# Recognition of a DUF5615 PIN-like protein by a helical minibinder

A surface that mixes charged and nonpolar groups poses a particular problem for a binder. Carboxylates and backbone amides give up water readily only when offered polar partners, while the hydrocarbon beside them needs a close fit in shape. The target here, a DUF5615 family PIN-like protein from an unclassified Novosphingobium, presented such a surface to a 79-residue minibinder. All structures and binding outcomes described here were computed, and none came from an experiment.

Target sequence: MKFLLDVHIGLRIAQALTDAGHDVLRAVLVCPTDSDAEHIERARAEDRILISEDSDFSDLIFAMGHEPPPALIYIRCDPFEQEAIIKALLEVIEDDRLAGHVAVVTTNQVRFRRFPGHDRRADPWETSQG

Starting binder: SLSPAERRRNERMMALAREILSAINSGMPEKEVKRRVLRELKKEKNKKIRKFLRALFNQSPPVKRGYLKKVLEKLEAEQ

Structure prediction before any mutation:
Amino acid sequence: MKFLLDVHIGLRIAQALTDAGHDVLRAVLVCPTDSDAEHIERARAEDRILISEDSDFSDLIFAMGHEPPPALIYIRCDPFEQEAIIKALLEVIEDDRLAGHVAVVTTNQVRFRRFPGHDRRADPWETSQG
Amino acid sequence: SLSPAERRRNERMMALAREILSAINSGMPEKEVKRRVLRELKKEKNKKIRKFLRALFNQSPPVKRGYLKKVLEKLEAEQ
Repeated sequence: MKFLLDVHIGLRIAQALTDAGHDVLRAVLVCPTDSDAEHIERARAEDRILISEDSDFSDLIFAMGHEPPPALIYIRCDPFEQEAIIKALLEVIEDDRLAGHVAVVTTNQVRFRRFPGHDRRADPWETSQG
Repeated sequence: SLSPAERRRNERMMALAREILSAINSGMPEKEVKRRVLRELKKEKNKKIRKFLRALFNQSPPVKRGYLKKVLEKLEAEQ
């Protein structure tokens, strides 16, 4: 899978994804001063799942009408809990619900919110009449 | 042009960036750098400054240095 990591996503998460065989682009290295809108556009243009701890990406997509990336992973965890975050993240990226959704990751649960304009019939848990 | 509030925010951010970069350059242990970043993050209410501080927290020292230099470069160009 291909990922774009926001500037606050650190080395341990980046390394865990790279070790799992994923293509990881780190904004802190490549585009450290780009705006949130520029991050969304890069993720969309390069077919990268965007990972961030910032609520602003959800606002840009749901409230402001920006075209979404393939998926968004919104981490709402204590940044000290890197091991727990990595475990949850590695589970979420294998979840069929991720494509076309925001995955809101907390310590104990993951919640999925469908992007505006995402076709419900493309989801494996929906009926064909959807 | 920058508003007075935006200018004060940028000046605060530049001051933090210079202080943290100086501490790293002088050989401050990584654990102490993270503790200082956390202390500043707990006090800070400005969303842009908070994102800047969070960007430092879980990065390696070379990445912190590179990020701080890029942030300073951008902010100094905007002043």

The site lay mostly on loops and short helical segments. In the starting model, the binder's third helix faced the target's acidic D6, D36, D54 and D56, and its fourth helix lay along target V28, L29, P32 and T33. The loop between these helices approached target R26, while binder L38 and F57 rested on target F80. Each round made replacements in the baseline, the best design up to that point, and was judged against it.

## Round 1: K70W

Binder K70, in the fourth helix, packed against target P32. With tryptophan in its place, the binder was predicted to grip the target far more loosely than the baseline did.

The variant had no reliable bound arrangement, and it was set aside. Lysine can lay its flexible methylene chain against a proline and leave its charge in water. A rigid indole may have been unable to fit the same space.

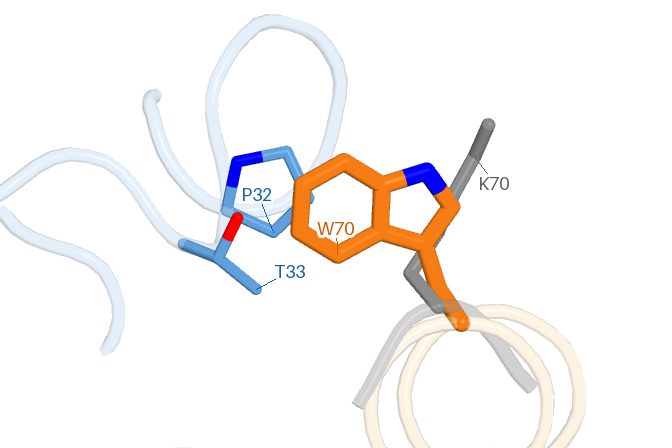
K70W beside target P32 and T33, with the old side chain in gray, the new one in orange and target residues in blue. Dashes in these pictures mark polar contacts in a single prediction; the discussion ignores those that don't recur across predictions.

## Round 2: N25E

Binder N25, in the first helix, had no persistent contact with the target. In the N25E variant, the modelled association was about as strong as in the baseline.

The glutamate found no partner either, and the added charge was presumably too remote to matter. The baseline kept its asparagine.

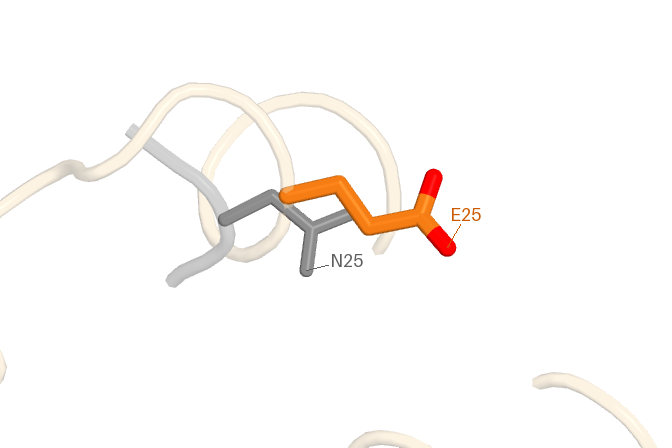
N25E, with no target residue near enough to be drawn.

## Round 3: K47E/Y67H

Binder K47, in the third helix, formed a salt bridge with target D56, and Y67, in the fourth, packed on target V28 and P32. The computed verdict on replacing both was a large loss.

No dependable complex emerged, and the pair was rejected. Glutamate would set like charges face to face, and histidine would offer the nonpolar patch a smaller, more polar ring. This round could not separate the two effects.

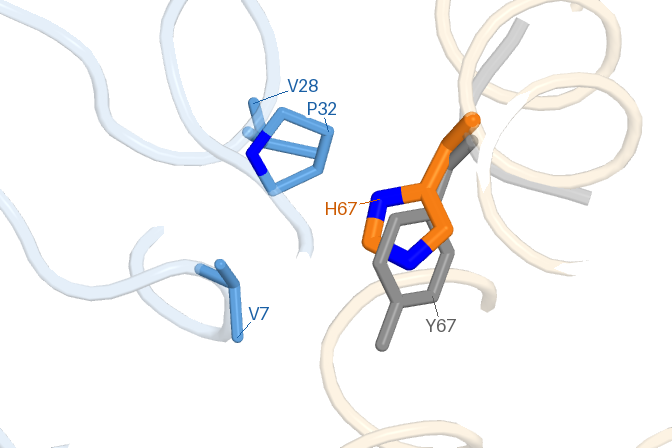
Y67H with target V7, V28 and P32.

## Round 4: A55G

The methyl group of binder A55, in the third helix, packed on target V7. Once it was removed by A55G, the binder was expected to hold the target about as tightly as before.

Glycine only grazed target V7, H8 and V28. The methyl contact therefore seemed to contribute little, but nothing was gained by deleting it, and alanine stayed.

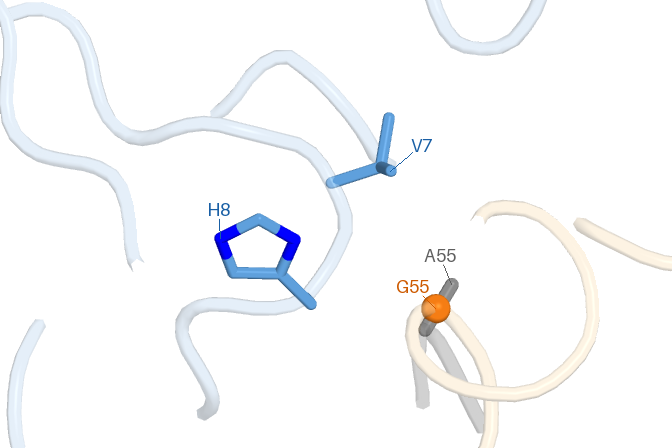
A55G next to target V7 and H8.

## Round 5: K51Y/N58Y

Both positions lay in the binder's third helix. K51 formed salt bridges with target D6, D36 and D54. N58 made a backbone-to-backbone hydrogen bond with target L11, bonded to the backbone of target P79 and packed on Q82. In the double tyrosine variant, predicted binding was far weaker than in the baseline.

The variant could not be placed on the target with confidence and was dropped. Tyrosine cannot balance a cluster of carboxylates, and a large ring at position 58 might crowd the target's backbone. Either could have been responsible.

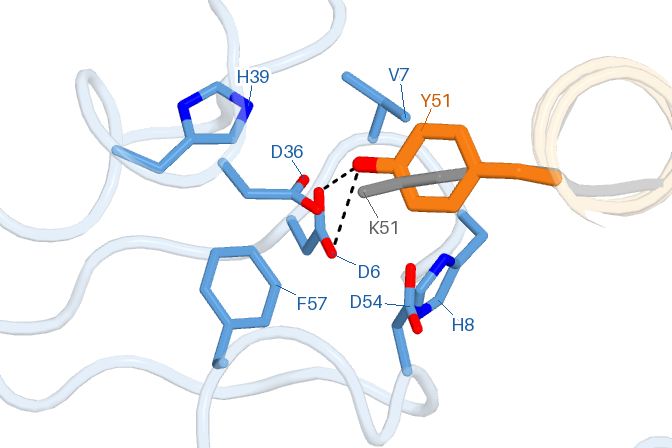
K51Y among target D6, V7, H8, D36, H39, D54 and F57.

## Round 6: Q59E/V63P

Binder Q59, in the loop, hydrogen-bonded to the backbone of target V7 and I9 and to R26, and packed on V28. Binder V63, early in the fourth helix, packed on target V28 and L29. The two replacements together were computed to be a heavy loss.

No trustworthy pose remained, and neither was kept. A glutamine side chain both donates and accepts hydrogen bonds, whereas ionized glutamate only accepts them. Proline, for its part, could have distorted the helix or altered its packing. The share of each was unresolved.

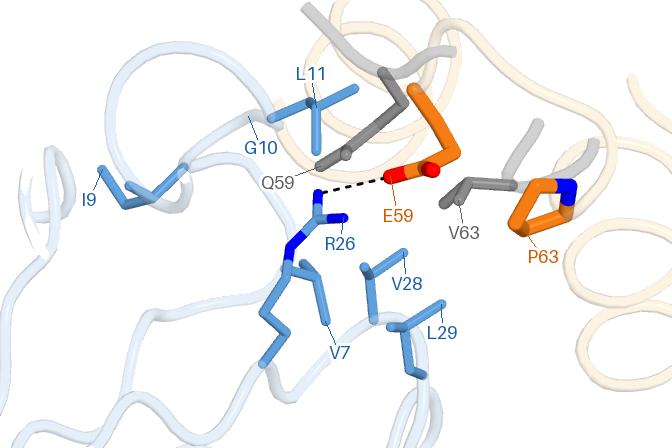
Q59E and V63P with target V7, I9, G10, L11, R26, V28 and L29.

## Round 7: R54E/Y67M

Binder R54, in the third helix, brushed target H8, E53 and D54, while Y67 lay on target V28 and P32. With glutamate and methionine installed, the predicted grip was much looser than the baseline's.

The binding geometry became uncertain, and the baseline stood. Even a lightly touching arginine may help near acidic residues, where a glutamate would be repelled. Methionine also lacked the flat face of tyrosine, so the loss could not be assigned to either replacement.

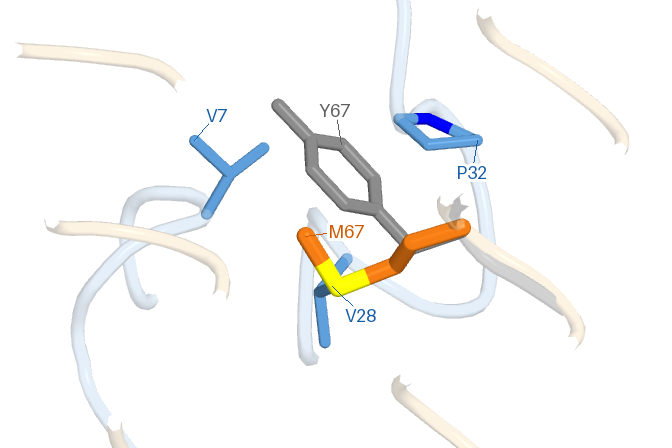
Y67M, superimposed on the baseline pose, with target V7, V28 and P32.

## Round 8: K51E

This round changed only binder K51, the partner of target D6, D36 and D54. In the K51E variant, the modelled interaction was far weaker than in the baseline.

The variant lacked a credible bound pose and was discarded. Charge reversal probably turned attraction into repulsion among the aspartates. Together with round 5, this suggested that the cluster needed a cation, although only here was position 51 tested alone.

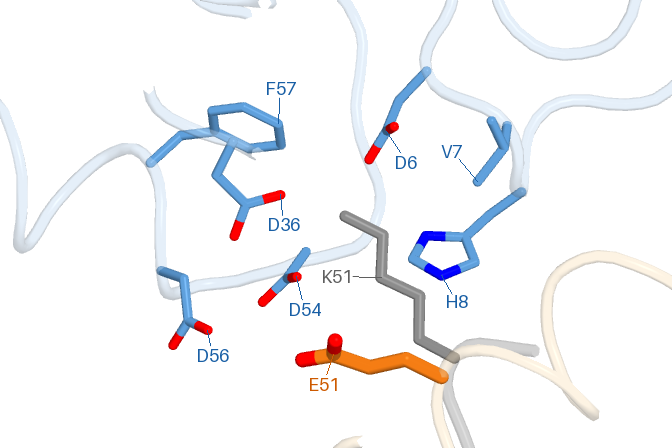
K51E facing target D6, V7, H8, D36, D54, D56 and F57.

## Round 9: A55F

Binder A55, resting on target V7, was replaced by phenylalanine. The predicted result was a large loss.

No convincing complex was found, and alanine was retained. Since glycine had been tolerated, the likeliest explanation was lack of room. The helix apparently ran so close to the target that a benzyl group would force the surfaces apart.

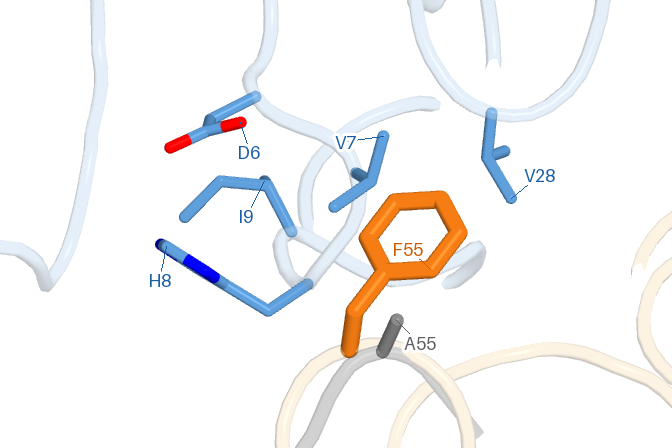
A55F, superimposed on the baseline pose, with target D6, V7, H8, I9 and V28.

## Round 10: V63F/K70M

Along the binder's fourth helix, V63 touched target V28 and L29, and K70 touched target P32. After both replacements, the binder was expected to hold the target far less tightly.

Its placement was no longer well defined, and the pair was not adopted. Phenylalanine may have been too large for the valine's space, and methionine removed a charge while keeping a flexible chain. Whichever mattered, making this face more hydrophobic in this way did not help.

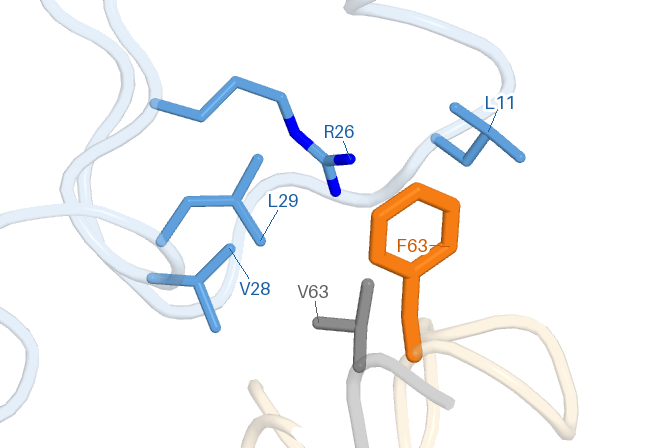
V63F near target L11, R26, V28 and L29.

## Round 11: K47R/Y67F

These conservative replacements affected binder K47, paired with target D56, and Y67, packed on target V28 and P32. The variant's computed binding was plainly weaker than the baseline's, and it was not carried forward.

R47 formed salt bridges with target D36 and D56 and packed on D56, while F67 kept the packing on V28 and P32. These contacts did not explain the decline. The missing hydroxyl or the bulkier cation could each have carried a cost.

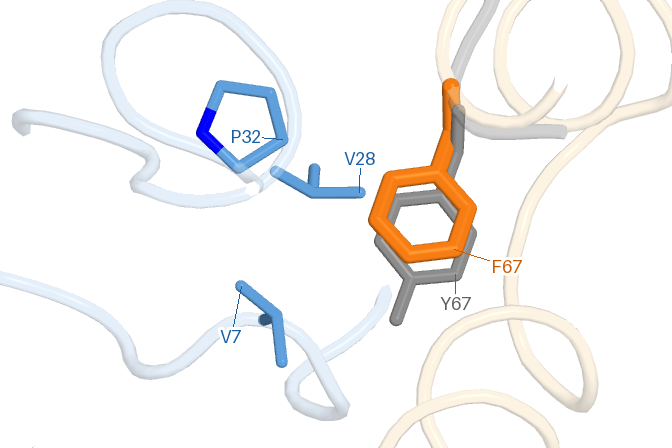
Y67F against target V7, V28 and P32.

## Round 12: Y67H

Binder Y67, the ring over target V28 and P32, was now changed to histidine alone. The verdict of the calculation was a large loss.

With no reliable pose for the variant, tyrosine remained. This replacement by itself could thus have accounted for round 3, leaving the effect of K47E unknown. The patch seemed to prefer a larger, less polar ring than imidazole.

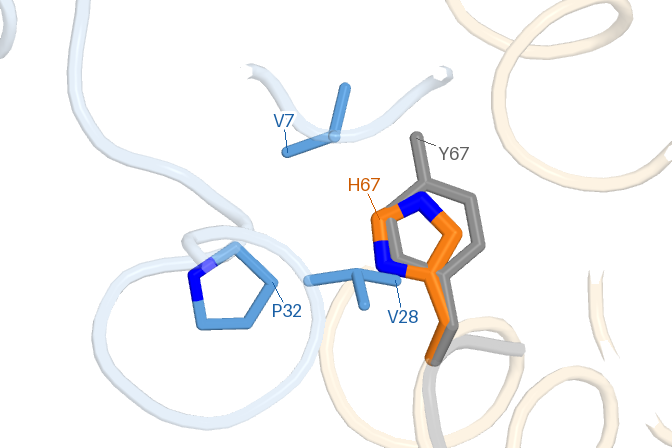
Y67H alongside target V7, V28 and P32.

## Round 13: S60D/L68I

Neither binder S60, in the loop, nor L68, in the fourth helix, made steady contact with the target. Once both were replaced, the binder was predicted to grip more tightly, and this variant became the baseline.

D60 lightly touched target L11, and I68 remained out of contact. Binder N58 gained a hydrogen bond to the backbone of target H8 and lost those to L11 and P79. The aspartate may have felt the charge of nearby target R26, or the isoleucine may have adjusted the binder's own packing. Neither could be credited alone.

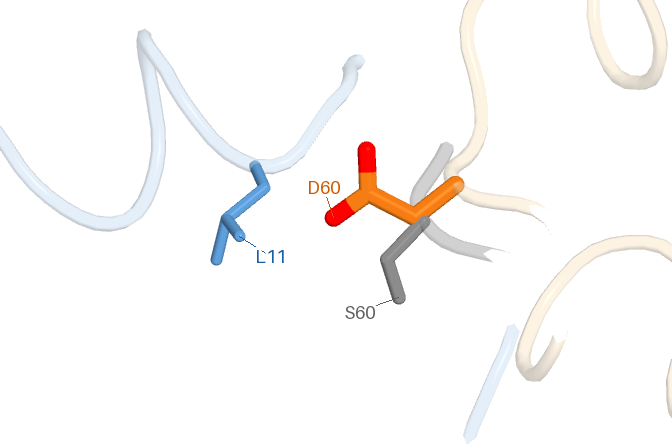
S60D near target L11.

## Round 14: D60E

Binder D60, which just reached target L11, was lengthened by one methylene group. In the D60E variant, the modelled association was stronger than in the baseline, and the replacement was carried forward.

E60 packed on target L11 and formed a salt bridge with target R26. Because the charge was unchanged, the gain probably came from reach. The longer chain could lie against the leucine and still bring its carboxylate to the arginine.

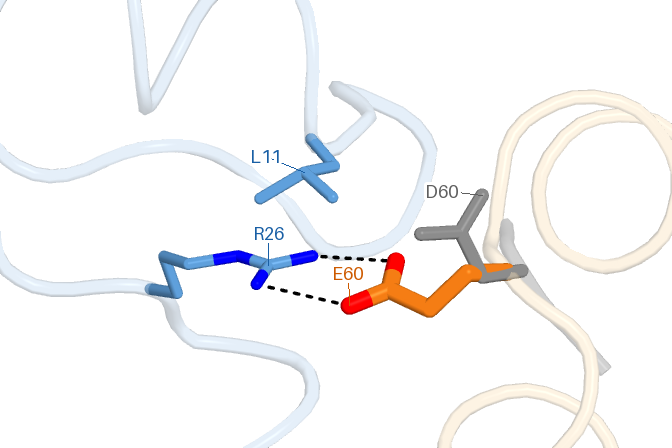
D60E with target L11 and R26.

## Round 15: A15E/S26G

Binder A15 and S26 both lay in the first helix, without lasting target contacts. The computed verdict on replacing them was neutral.

Neither new residue engaged the target, and neither was kept. As in round 2, changes to this helix seemed to have little bearing on recognition.

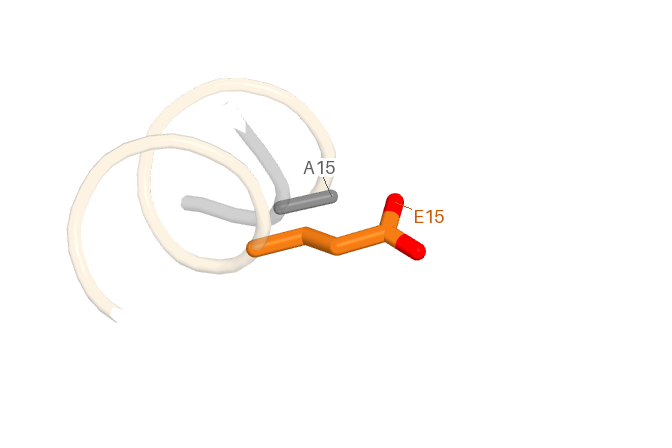
A15E, with no target residue close enough to be shown.

## Round 16: P62E

Binder P62, at the start of the fourth helix, had no steady target contact. With glutamate there, the expected grip was about as tight as the baseline's, so proline stayed.

E62 did not engage the target, but contacts shifted elsewhere. Binder K34 packed on target F80, and N58 regained its backbone bonds to target L11 and P79. Binder K51 lost its salt bridge to target D6 and its packing on V7, and A55 lost its packing on H8. These changes may have roughly cancelled.

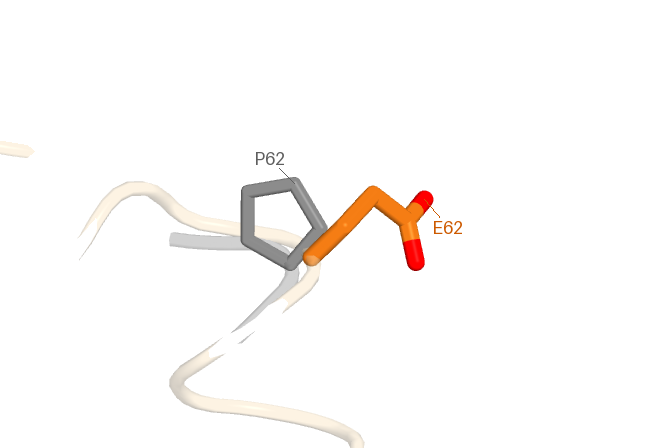
P62E, with no target residue within drawing range.

## The resulting design

The best design was that of round 14, which differed from the start by S60E/L68I. It was predicted to bind far better than the starting binder, with a confidently modelled interface.

Final binder: SLSPAERRRNERMMALAREILSAINSGMPEKEVKRRVLRELKKEKNKKIRKFLRALFNQEPPVKRGYIKKVLEKLEAEQ

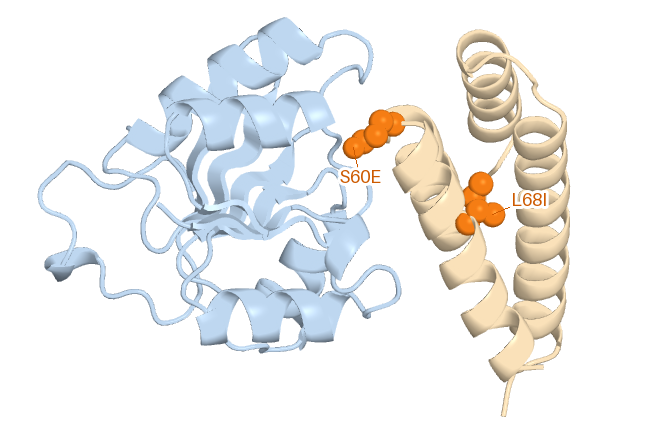
The final complex, with the target in pale blue, the binder in pale orange and the side chains that differ from the start as orange spheres.

## What this target asked of a binder

The predictions favored positive charge toward the target's acidic cluster, most clearly binder K51 against target D6, D36 and D54. In the final model, binder K47 also paired with target D56, and R54 with target E53, though neither was tested alone. Toward target R26 they favored the opposite charge, with glutamate at binder position 60 long enough to form the salt bridge and pack on target L11. Next to it, binder N58 and Q59 hydrogen-bonded to the target backbone from V7 to I9.

On the nonpolar surface, the predictions favored a small residue at binder position 55 and tyrosine at 67, over target V7, V28 and P32. Binder V63 and K70 continued that packing, K74 bonded to the backbone of target T33, and L38 and F57 covered target F80.

The replacements to avoid, by these calculations, were an acid at binder position 51, a large aromatic at 55 or 70, and histidine at 67. Every variant that altered a well-established contact fared worse or no better. The predicted gains came from positions that had been making little or no contact, most clearly position 60, where a side chain of suitable charge and length could reach the target.